# Nanobody substitutions against a lysozyme inhibitor domain

The target was the C-type lysozyme inhibitor domain-containing protein from Rhodoplanes elegans.

Target sequence: MYITASAIVISLVVAAGAQEGQRLSCTGAMIEPTALAKTPQTIQVTVKSGNVSVDAGGKTTDARVVSNNTIQLKFEAGDLVGEYFHYTGQLFIIYPSGHLAQMTCSKK

Starting nanobody, numbered sequentially along the chain: QVQLQESGGGLVQPGGSLRLSCIASGRTQSLILIGWFRQVPGKERTFVSGIFLVTDSIYYVNSVKGRFTISRDRAKNTVYLQMNSLKPEDTAVYYCAAKDYVLQRWYWGQGTQVTVSS

Backbone model:
């Protein structure tokens, strides 16, 4: 049935997740087990041509998209890994140093 | 509220193995991440391994890749960390931690000591 085939195609399109040019403004900090929190950082994440551009503190890192669907946008640059969850607006970044950052993002 | 209870720490020789367990109880339905951190005295607590519960995405820091394996038993609300080929630099207090996305809150276990020493 063509409608069924179109529904499969529509489902694949809906599963595309973040769109080209999508910007995320993300604010958060390294995970702290104590009551003392580190100064929050704001970063910009932009989806561009199968990559993600992460701009933090004036430095830009290009990261490869590993997965981009309705659930998450997952990207990596060497040992840096990021996973953004659409439904919560949360971004987690695992740095090569072994630090984990947790951020909340808004779409721009 | 979520409570996390760790077990399985101990003293082992280099090259040995330990298996840590973390049982999660309470209102766990809004957890997004559960995993393991470790802390050496005088240093910051650092991420070791974790599972994102919606996607089952699993992550390891480079220093433990190939040696540590994280897994979960959904029926028991338990997360395991199998630690093989242990090295003296793995000596630390290991903490289970979980993030609740509704309350925007981290929960931490009490910690379990792992000591790798000849």
């Amino acid at each position: 049935m063509y409608i069924t085939a179109s529904a499969i195609v529509i489902s694949l399109v809906v599963a595309a997740g973040a769109q080209e040019g999508q910007r995320l403004s993300c604010t958060g900090a390294m995970i702290e087990p104590t009551a003392l929190a580190k100064t929050p950082q704001t970063i910009q994440v932009t989806v561009k041509s199968g990559n993600v551009s992460v701009d933090a503190g004036g430095k830009t890192t290009d990261a490869r998209v590993v997965s981009n669907n309705t659930i998450q946008l997952k990207f990596e640059a060497g040992d840096l890994v990021g996973e953004y969850f659409h439904y919560t607006g949360q971004l987690f970044i695992i740095y090569p140093s072994g630090h984990l950052a947790q951020m909340t993002c808004s779409k721009k | 509220q979520v409570q996390l209870q760790e077990s399985g720490g101990g003293l082992v020789q280099p090259g040995g193995s330990l298996r840590l367990s973390c049982i999660a109880s309470g209102r766990t339905q809004s957890l997004i991440l559960i995993g393991w951190f470790r802390q050496v005295p005088g240093k910051e607590r650092t991420f070791v391994s974790g599972i994102f519960l919606v996607t089952d995405s699993i992550y390891y820091v480079n220093s433990v890749k190939g040696r540590f394996t994280i897994s979960r038993d959904r029926a028991k609300n338990t997360v395991y960390l199998q630690m093989n080929s242990l090295k003296p630099e793995d000596t630390a207090v290991y903490y289970c931690a979980a993030k609740d996305y509704v309350l925007q809150r981290w929960y931490w276990g009490q910690g379990t000591q792992v000591t790798v020493s000849s």

All structures and binding effects here were computed, and would need to be checked by experiment.

## CDR2 and the strands around target E83

Trial 1 changed T to R at position 55 in CDR2, where threonine lay against target Q72 and F85 and hydrogen-bonded to E83. The variant ranked worse than the starting design and could not be placed reliably. Although arginine can pair with glutamate, it was probably too long for this site.

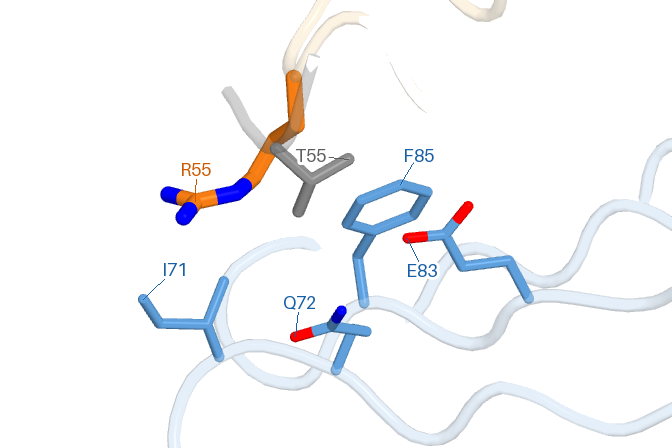
T to R at position 55 near target Q72, E83 and F85, with the old side chain gray, the new one orange and target residues blue. The close-ups each come from a single predicted structure, whose polar contacts are dashed; the text goes by what most predictions agree on, which may be fewer bonds.

Trial 2 changed F to I at position 52, a CDR2 ring resting on target F85 and F92. Predicted binding was weaker, and the binding geometry became uncertain. A branched aliphatic group may have been a poor substitute for a flat ring among aromatics.

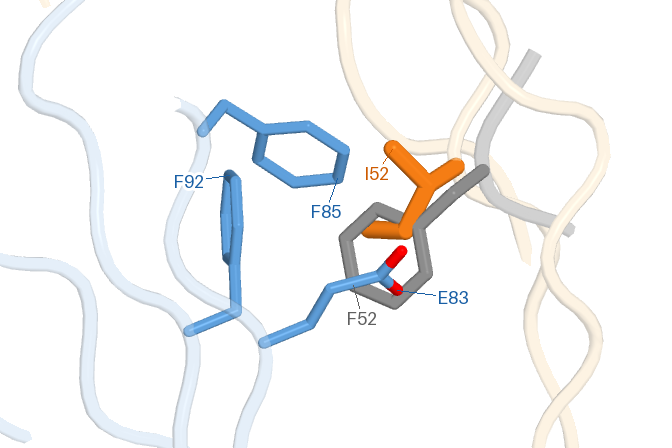
F to I at position 52, with target E83, F85 and F92.

Trial 3 changed T to S at position 55, again the residue touching target Q72, F85 and E83. The calculation favored it, and it became the current lead. Serine kept the hydrogen bond to E83 but gave up the other contacts, while binder F52 reached target I94. Removing the methyl group may have let the loop settle more comfortably.

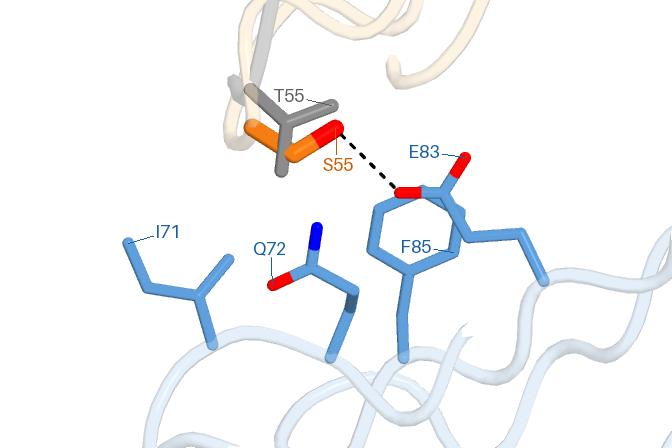
T to S at position 55, with target Q72, E83 and F85.

## CDR2 and its neighboring loops

Trial 4 combined I to P at position 32, V to K at 54, Y to I at 59 and Y to Q at 101. In CDR1, I32 had touched target F85, T88, Q90 and F92. In CDR2, V54 had grazed target I71, while Y59 lay along K74, V81 and I94 and hydrogen-bonded to E83. In CDR3, Y101 had met target Y87 and T88. This design ranked far worse than the current lead, with no dependable binding mode. No single substitution could be blamed.

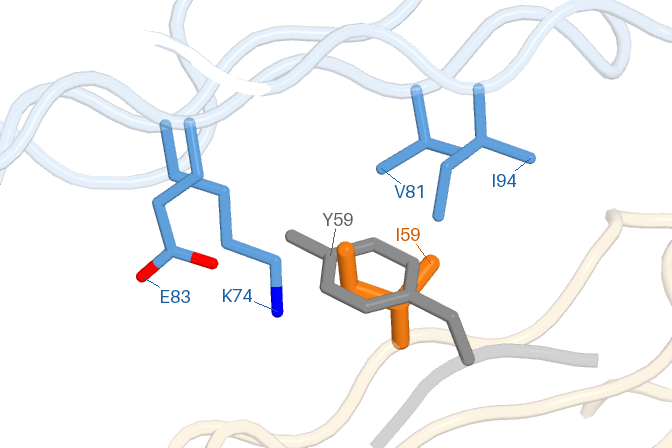
Y to I at position 59, with target K74, V81, E83 and I94.

Trial 5 changed only Y to R at position 59, the tyrosine spanning target K74, V81, E83 and I94. Predicted affinity was far lower, and the complex was poorly defined. Arginine presumably could not reproduce the combination of a rigid ring and a well-placed hydroxyl.

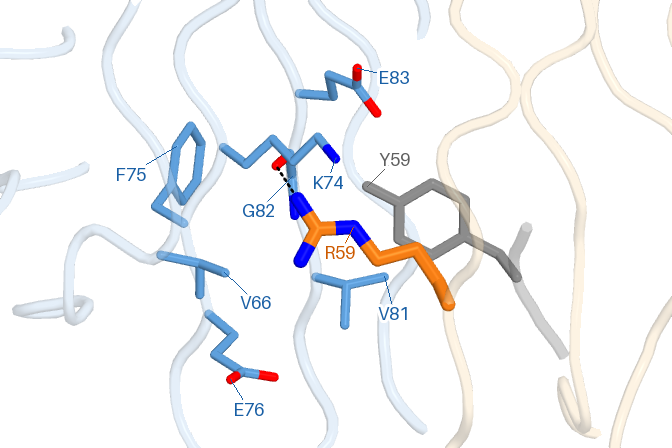
Y to R at position 59, with target K74, E76, V81 and E83.

Trial 6 made I to V at position 32, L to G at 33, Y to M at 59 and Q to R at 104. Binder I32 and L33 had shared target F92, Y59 had bonded to E83, and Q104 had brushed Q90, Q102 and T104. The calculation strongly disfavored the set and gave no trustworthy placement. Lost hydrophobic surface and the missing hydroxyl were both plausible causes.

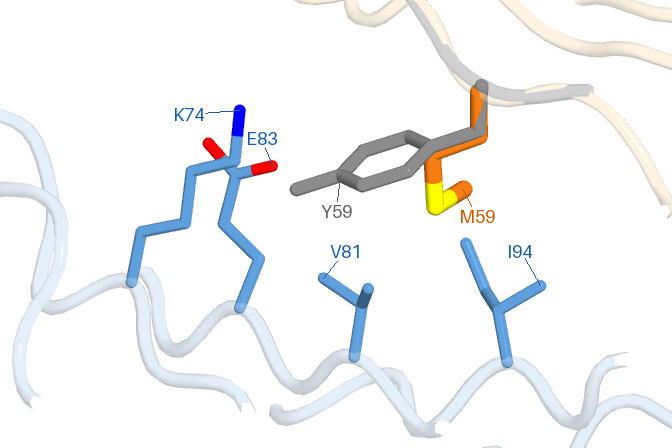
Y to M at position 59, overlaid on the earlier pose, with target K74, V81, E83 and I94.

Trial 7 changed S to L at position 55, whose hydroxyl bonded to target E83. It ranked far worse, leaving the nanobody's position unresolved. Leucine is bulkier and cannot make that bond. Together with the arginine result, this suggested that the site needed a small hydroxyl-bearing residue.

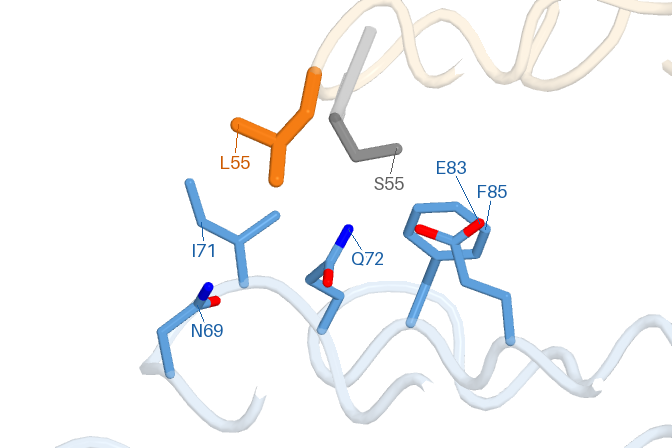
S to L at position 55, with target I71, Q72, E83 and F85.

Trial 8 combined F to L at position 52, Y to M at 59, K to L at 99 and Q to N at 104. Binder F52 had contacted target F85, F92 and I94, while Y59 bonded to E83, K99 bonded to Q102, and Q104 made only glancing contacts. Predicted binding was much weaker, and no convincing complex emerged. Removing aromatic rings and hydrogen-bond donors together left the cause unassigned.

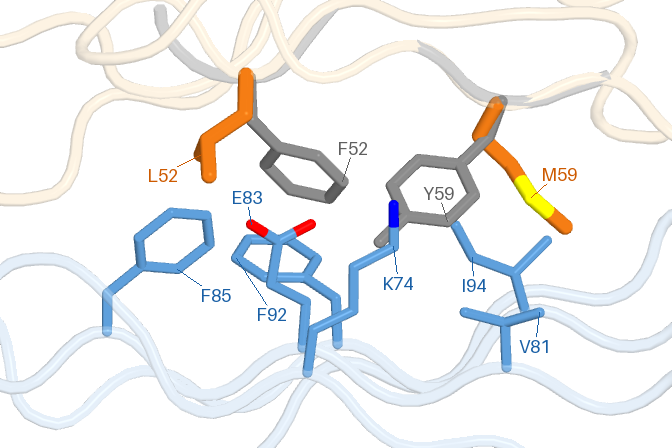
Y to M at position 59 and F to L at 52, overlaid on the earlier pose, with target V81, E83, F85 and F92.

Trial 9 changed S to R at position 57, another CDR2 hydroxyl bonded to target E83. The variant ranked far worse and had no well-defined orientation. Arginine may have crowded the site or been repelled by nearby target K74.

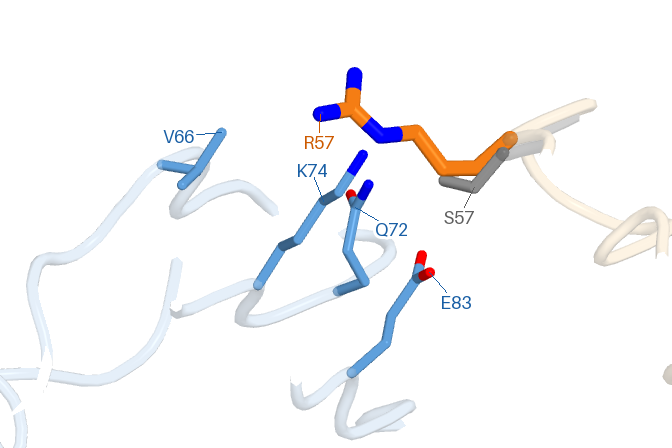
S to R at position 57, overlaid on the earlier pose, with target Q72, K74 and E83.

Trial 10 changed F to W at position 52, amid target F85, F92 and I94. Predicted affinity was lower, and the placement was unreliable. Since isoleucine had also lost ground, the site seemed to select for phenylalanine's size and shape as well as its hydrophobicity.

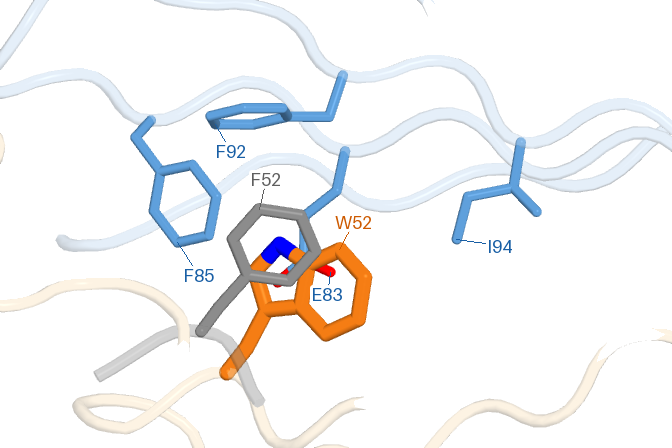
F to W at position 52, with target F85, F92 and I94.

Trial 11 made I to V at position 32, S to T at 57, Y to F at 59 and Y to F at 101. Binder I32 had touched the patch around target F92, S57 and Y59 had bonded to E83, and Y101 had met Y87 and T88. The calculation strongly disfavored these conservative substitutions, and the binding mode was unclear. Losing the Y59 hydroxyl may have contributed, but that loss was not tested alone.

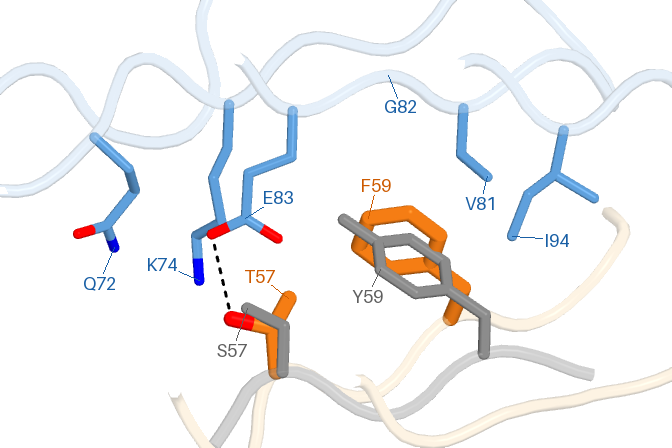
Y to F at position 59 and S to T at 57, with target K74, V81 and E83.

Trial 12 changed Y to E at position 59, where the ring touched target K74, V81 and I94 and the hydroxyl bonded to E83. Predicted binding was far weaker, without a credible arrangement of the chains. Repulsion from E83 was possible, but arginine had also fared badly, so losing tyrosine itself was the likelier common cause.

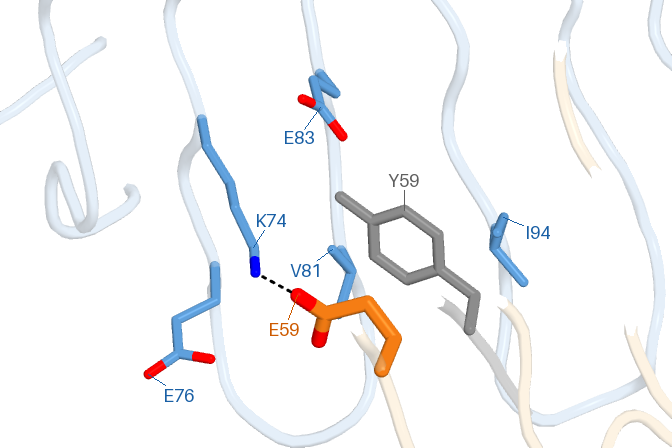
Y to E at position 59, with target K74, V81, E83 and I94.

## CDR3 and the surface around target Q102

Trial 13 changed Y to A at position 101, which leaned on target Y87 and T88. It ranked worse than the current lead. Alanine retained only the T88 contact, and binder I32 lost its own contact with T88. A methyl group probably offered too little to replace the ring's interactions.

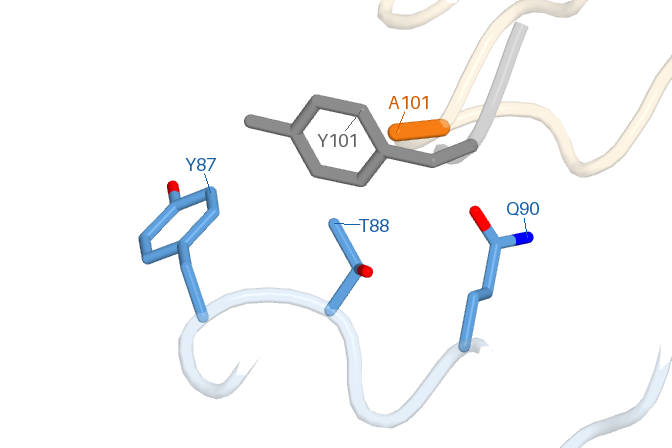
Y to A at position 101, with target Y87, T88 and Q90.

Trial 14 changed K to Y at position 99, a CDR3 residue hydrogen-bonded to target Q102. Predicted affinity was much higher, making this the current lead. Tyrosine still bonded to Q102 and also settled against it and target F92. Elsewhere, binder S55 gained contact with F85, Y101 with Q90, and W106 with L100. The ring likely covered hydrophobic surface that suited a charged lysine poorly, while preserving the polar link.

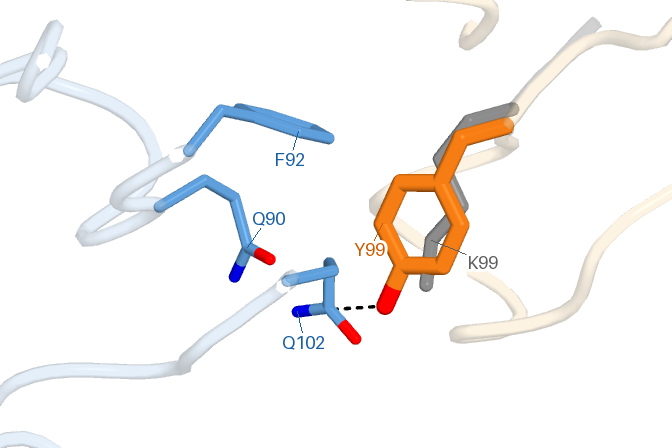
K to Y at position 99, with target Q90, F92 and Q102.

Trial 15 changed W to I at position 106, where the CDR3 indole covered target I31, F92 and L100. The result ranked far worse. Isoleucine touched only target P33, and the nanobody repositioned. Binder I32 lost F85, T88 and Q90, and new contacts such as binder L33 with target I94 did not compensate. This hydrophobic patch appeared to need a broad aromatic side chain.

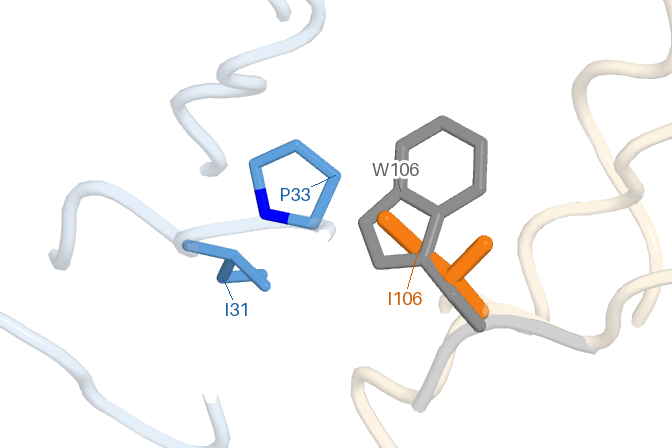
W to I at position 106, with the old binder overlaid on the new pose and target I31 and P33 drawn.

Trial 16 combined I to V at position 32, L to Y at 33, S to T at 55 and Y to K at 101. Binder I32 had touched target F85, T88, Q90 and F92; L33 had touched F92; S55 had met E83 and F85; and Y101 had met T88 and Q90. Predicted binding was much weaker. In the altered orientation, binder V32 kept only F92, Y33 moved to L100, T55 retained the E83 bond, and K101 met F92 and made a backbone hydrogen bond with Q102. Framework F47 lost target I94 and its backbone pairing with G98. That loss may have mattered, but it could not be traced to one substitution.

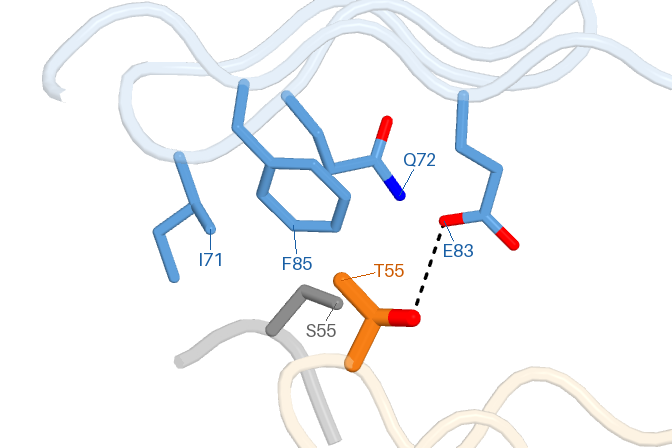
S to T at position 55, with target Q72, E83 and F85.

Trial 17 changed Q to M at position 104, which only skimmed target Q90 and T104. Predicted affinity was essentially unchanged, and the current lead was kept. Methionine rested against target T104, apparently too peripheral a contact to matter.

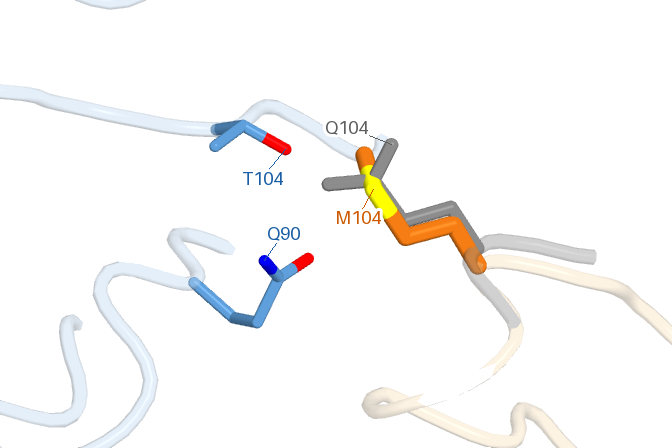
Q to M at position 104, with target Q90 and T104.

## The three loops across the target's sheet

Trial 18 made L to I at position 31, V to L at 54, Y to Q at 101 and W to F at 106. Binder L31 had no persistent contact, V54 had grazed target I71, Y101 had touched T88 and Q90, and W106 had covered I31, F92 and L100. The calculation favored the combination, which became the current lead.

The nanobody sat differently. Binder L54 reached target F85 and F92, Q101 hydrogen-bonded to Q90 and made a backbone bond with Q102, and F106 covered I31, P33 and L100. Binder I31 still had no lasting partner. Binder I32 lost F85, T88 and Q90, while L33 gained I94 and framework F37 gained P33 and G98. The new packing and polar bonds plausibly outweighed the losses, though no substitution could be credited alone. Q101 had also appeared in the disfavored trial 4.

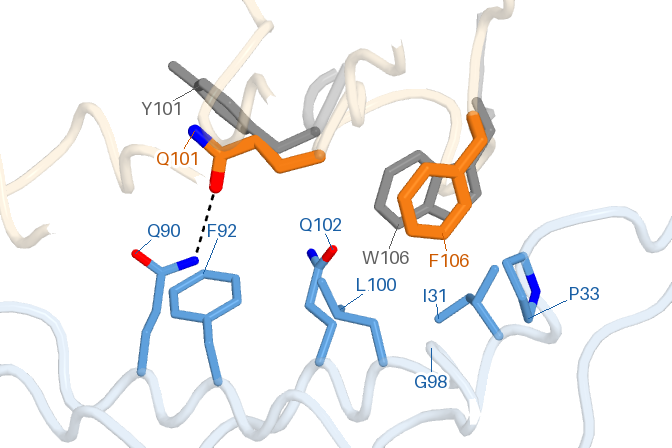
W to F at position 106 and Y to Q at 101, with the old binder overlaid on the new pose and target I31, P33, Q90, L100 and Q102 drawn.

Trial 19 combined I to R at position 32, F to Y at 52, S to T at 55 and F to I at 106. Binder I32 had touched target F92; F52 had met E83, F85 and F92; S55 had bonded to E83 beside F85; and F106 had covered I31, P33 and L100. It ranked far worse. Binder R32 found no stable partner, Y52 and T55 both lost E83, I106 lost L100, and L54 left F85 and F92. These losses likely outweighed a few gains elsewhere, and isoleucine at 106 had already been disfavored alone.

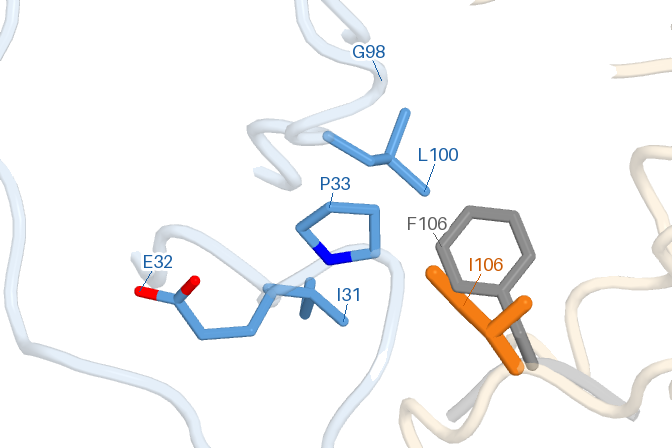
F to I at position 106, with target I31, P33 and L100.

## The whole interface

The best design came from trial 18 and ranked far better than the start, with a confidently predicted interface. It carried I31, L54, S55, Y99, Q101 and F106.

Final sequence: QVQLQESGGGLVQPGGSLRLSCIASGRTQSIILIGWFRQVPGKERTFVSGIFLLSDSIYYVNSVKGRFTISRDRAKNTVYLQMNSLKPEDTAVYYCAAYDQVLQRFYWGQGTQVTVSS

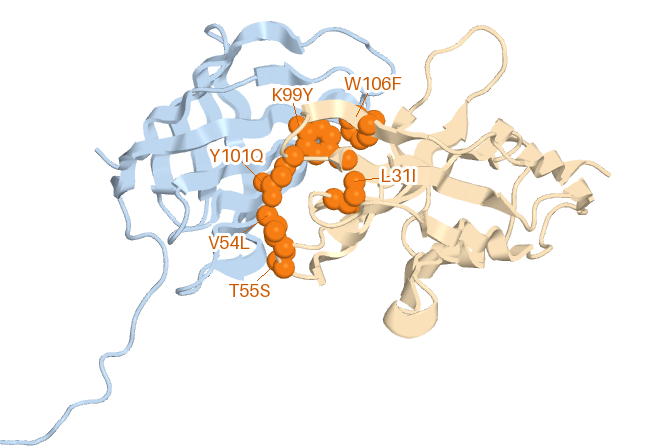
The final complex, with the target pale blue, the binder pale orange and side chains that differ from the start as orange spheres.

The predictions favored hydroxyl groups around target E83, supplied by small serines at binder positions 55 and 57 and tyrosine at 59. On the neighboring target F85 and F92, they favored phenylalanine at binder position 52, accompanied in the best design by hydrophobic I32 and L54.

In CDR3, the largest predicted gain came from tyrosine at 99, which combined hydrophobic contact with a hydrogen bond to target Q102. Position 106 appeared to need an aromatic ring over target I31 and L100. Glutamine at 101 suited target Q90 in the final combination, while 104 tolerated methionine in an earlier design. The framework also contributed to the modelled interface, with F37 and W108 against target P33, F47 against I94, N62 bonded to D79, and K65 forming a salt bridge with E76.

The calculation disfavored long or bulky residues at binder positions 55 and 57, either charge at 59, isoleucine or tryptophan at 52, alanine at 101, and isoleucine at 106. Overall, it favored well-fitted rings on the target's exposed hydrophobic strands, with neutral hydrogen-bond donors facing E83 and Q102.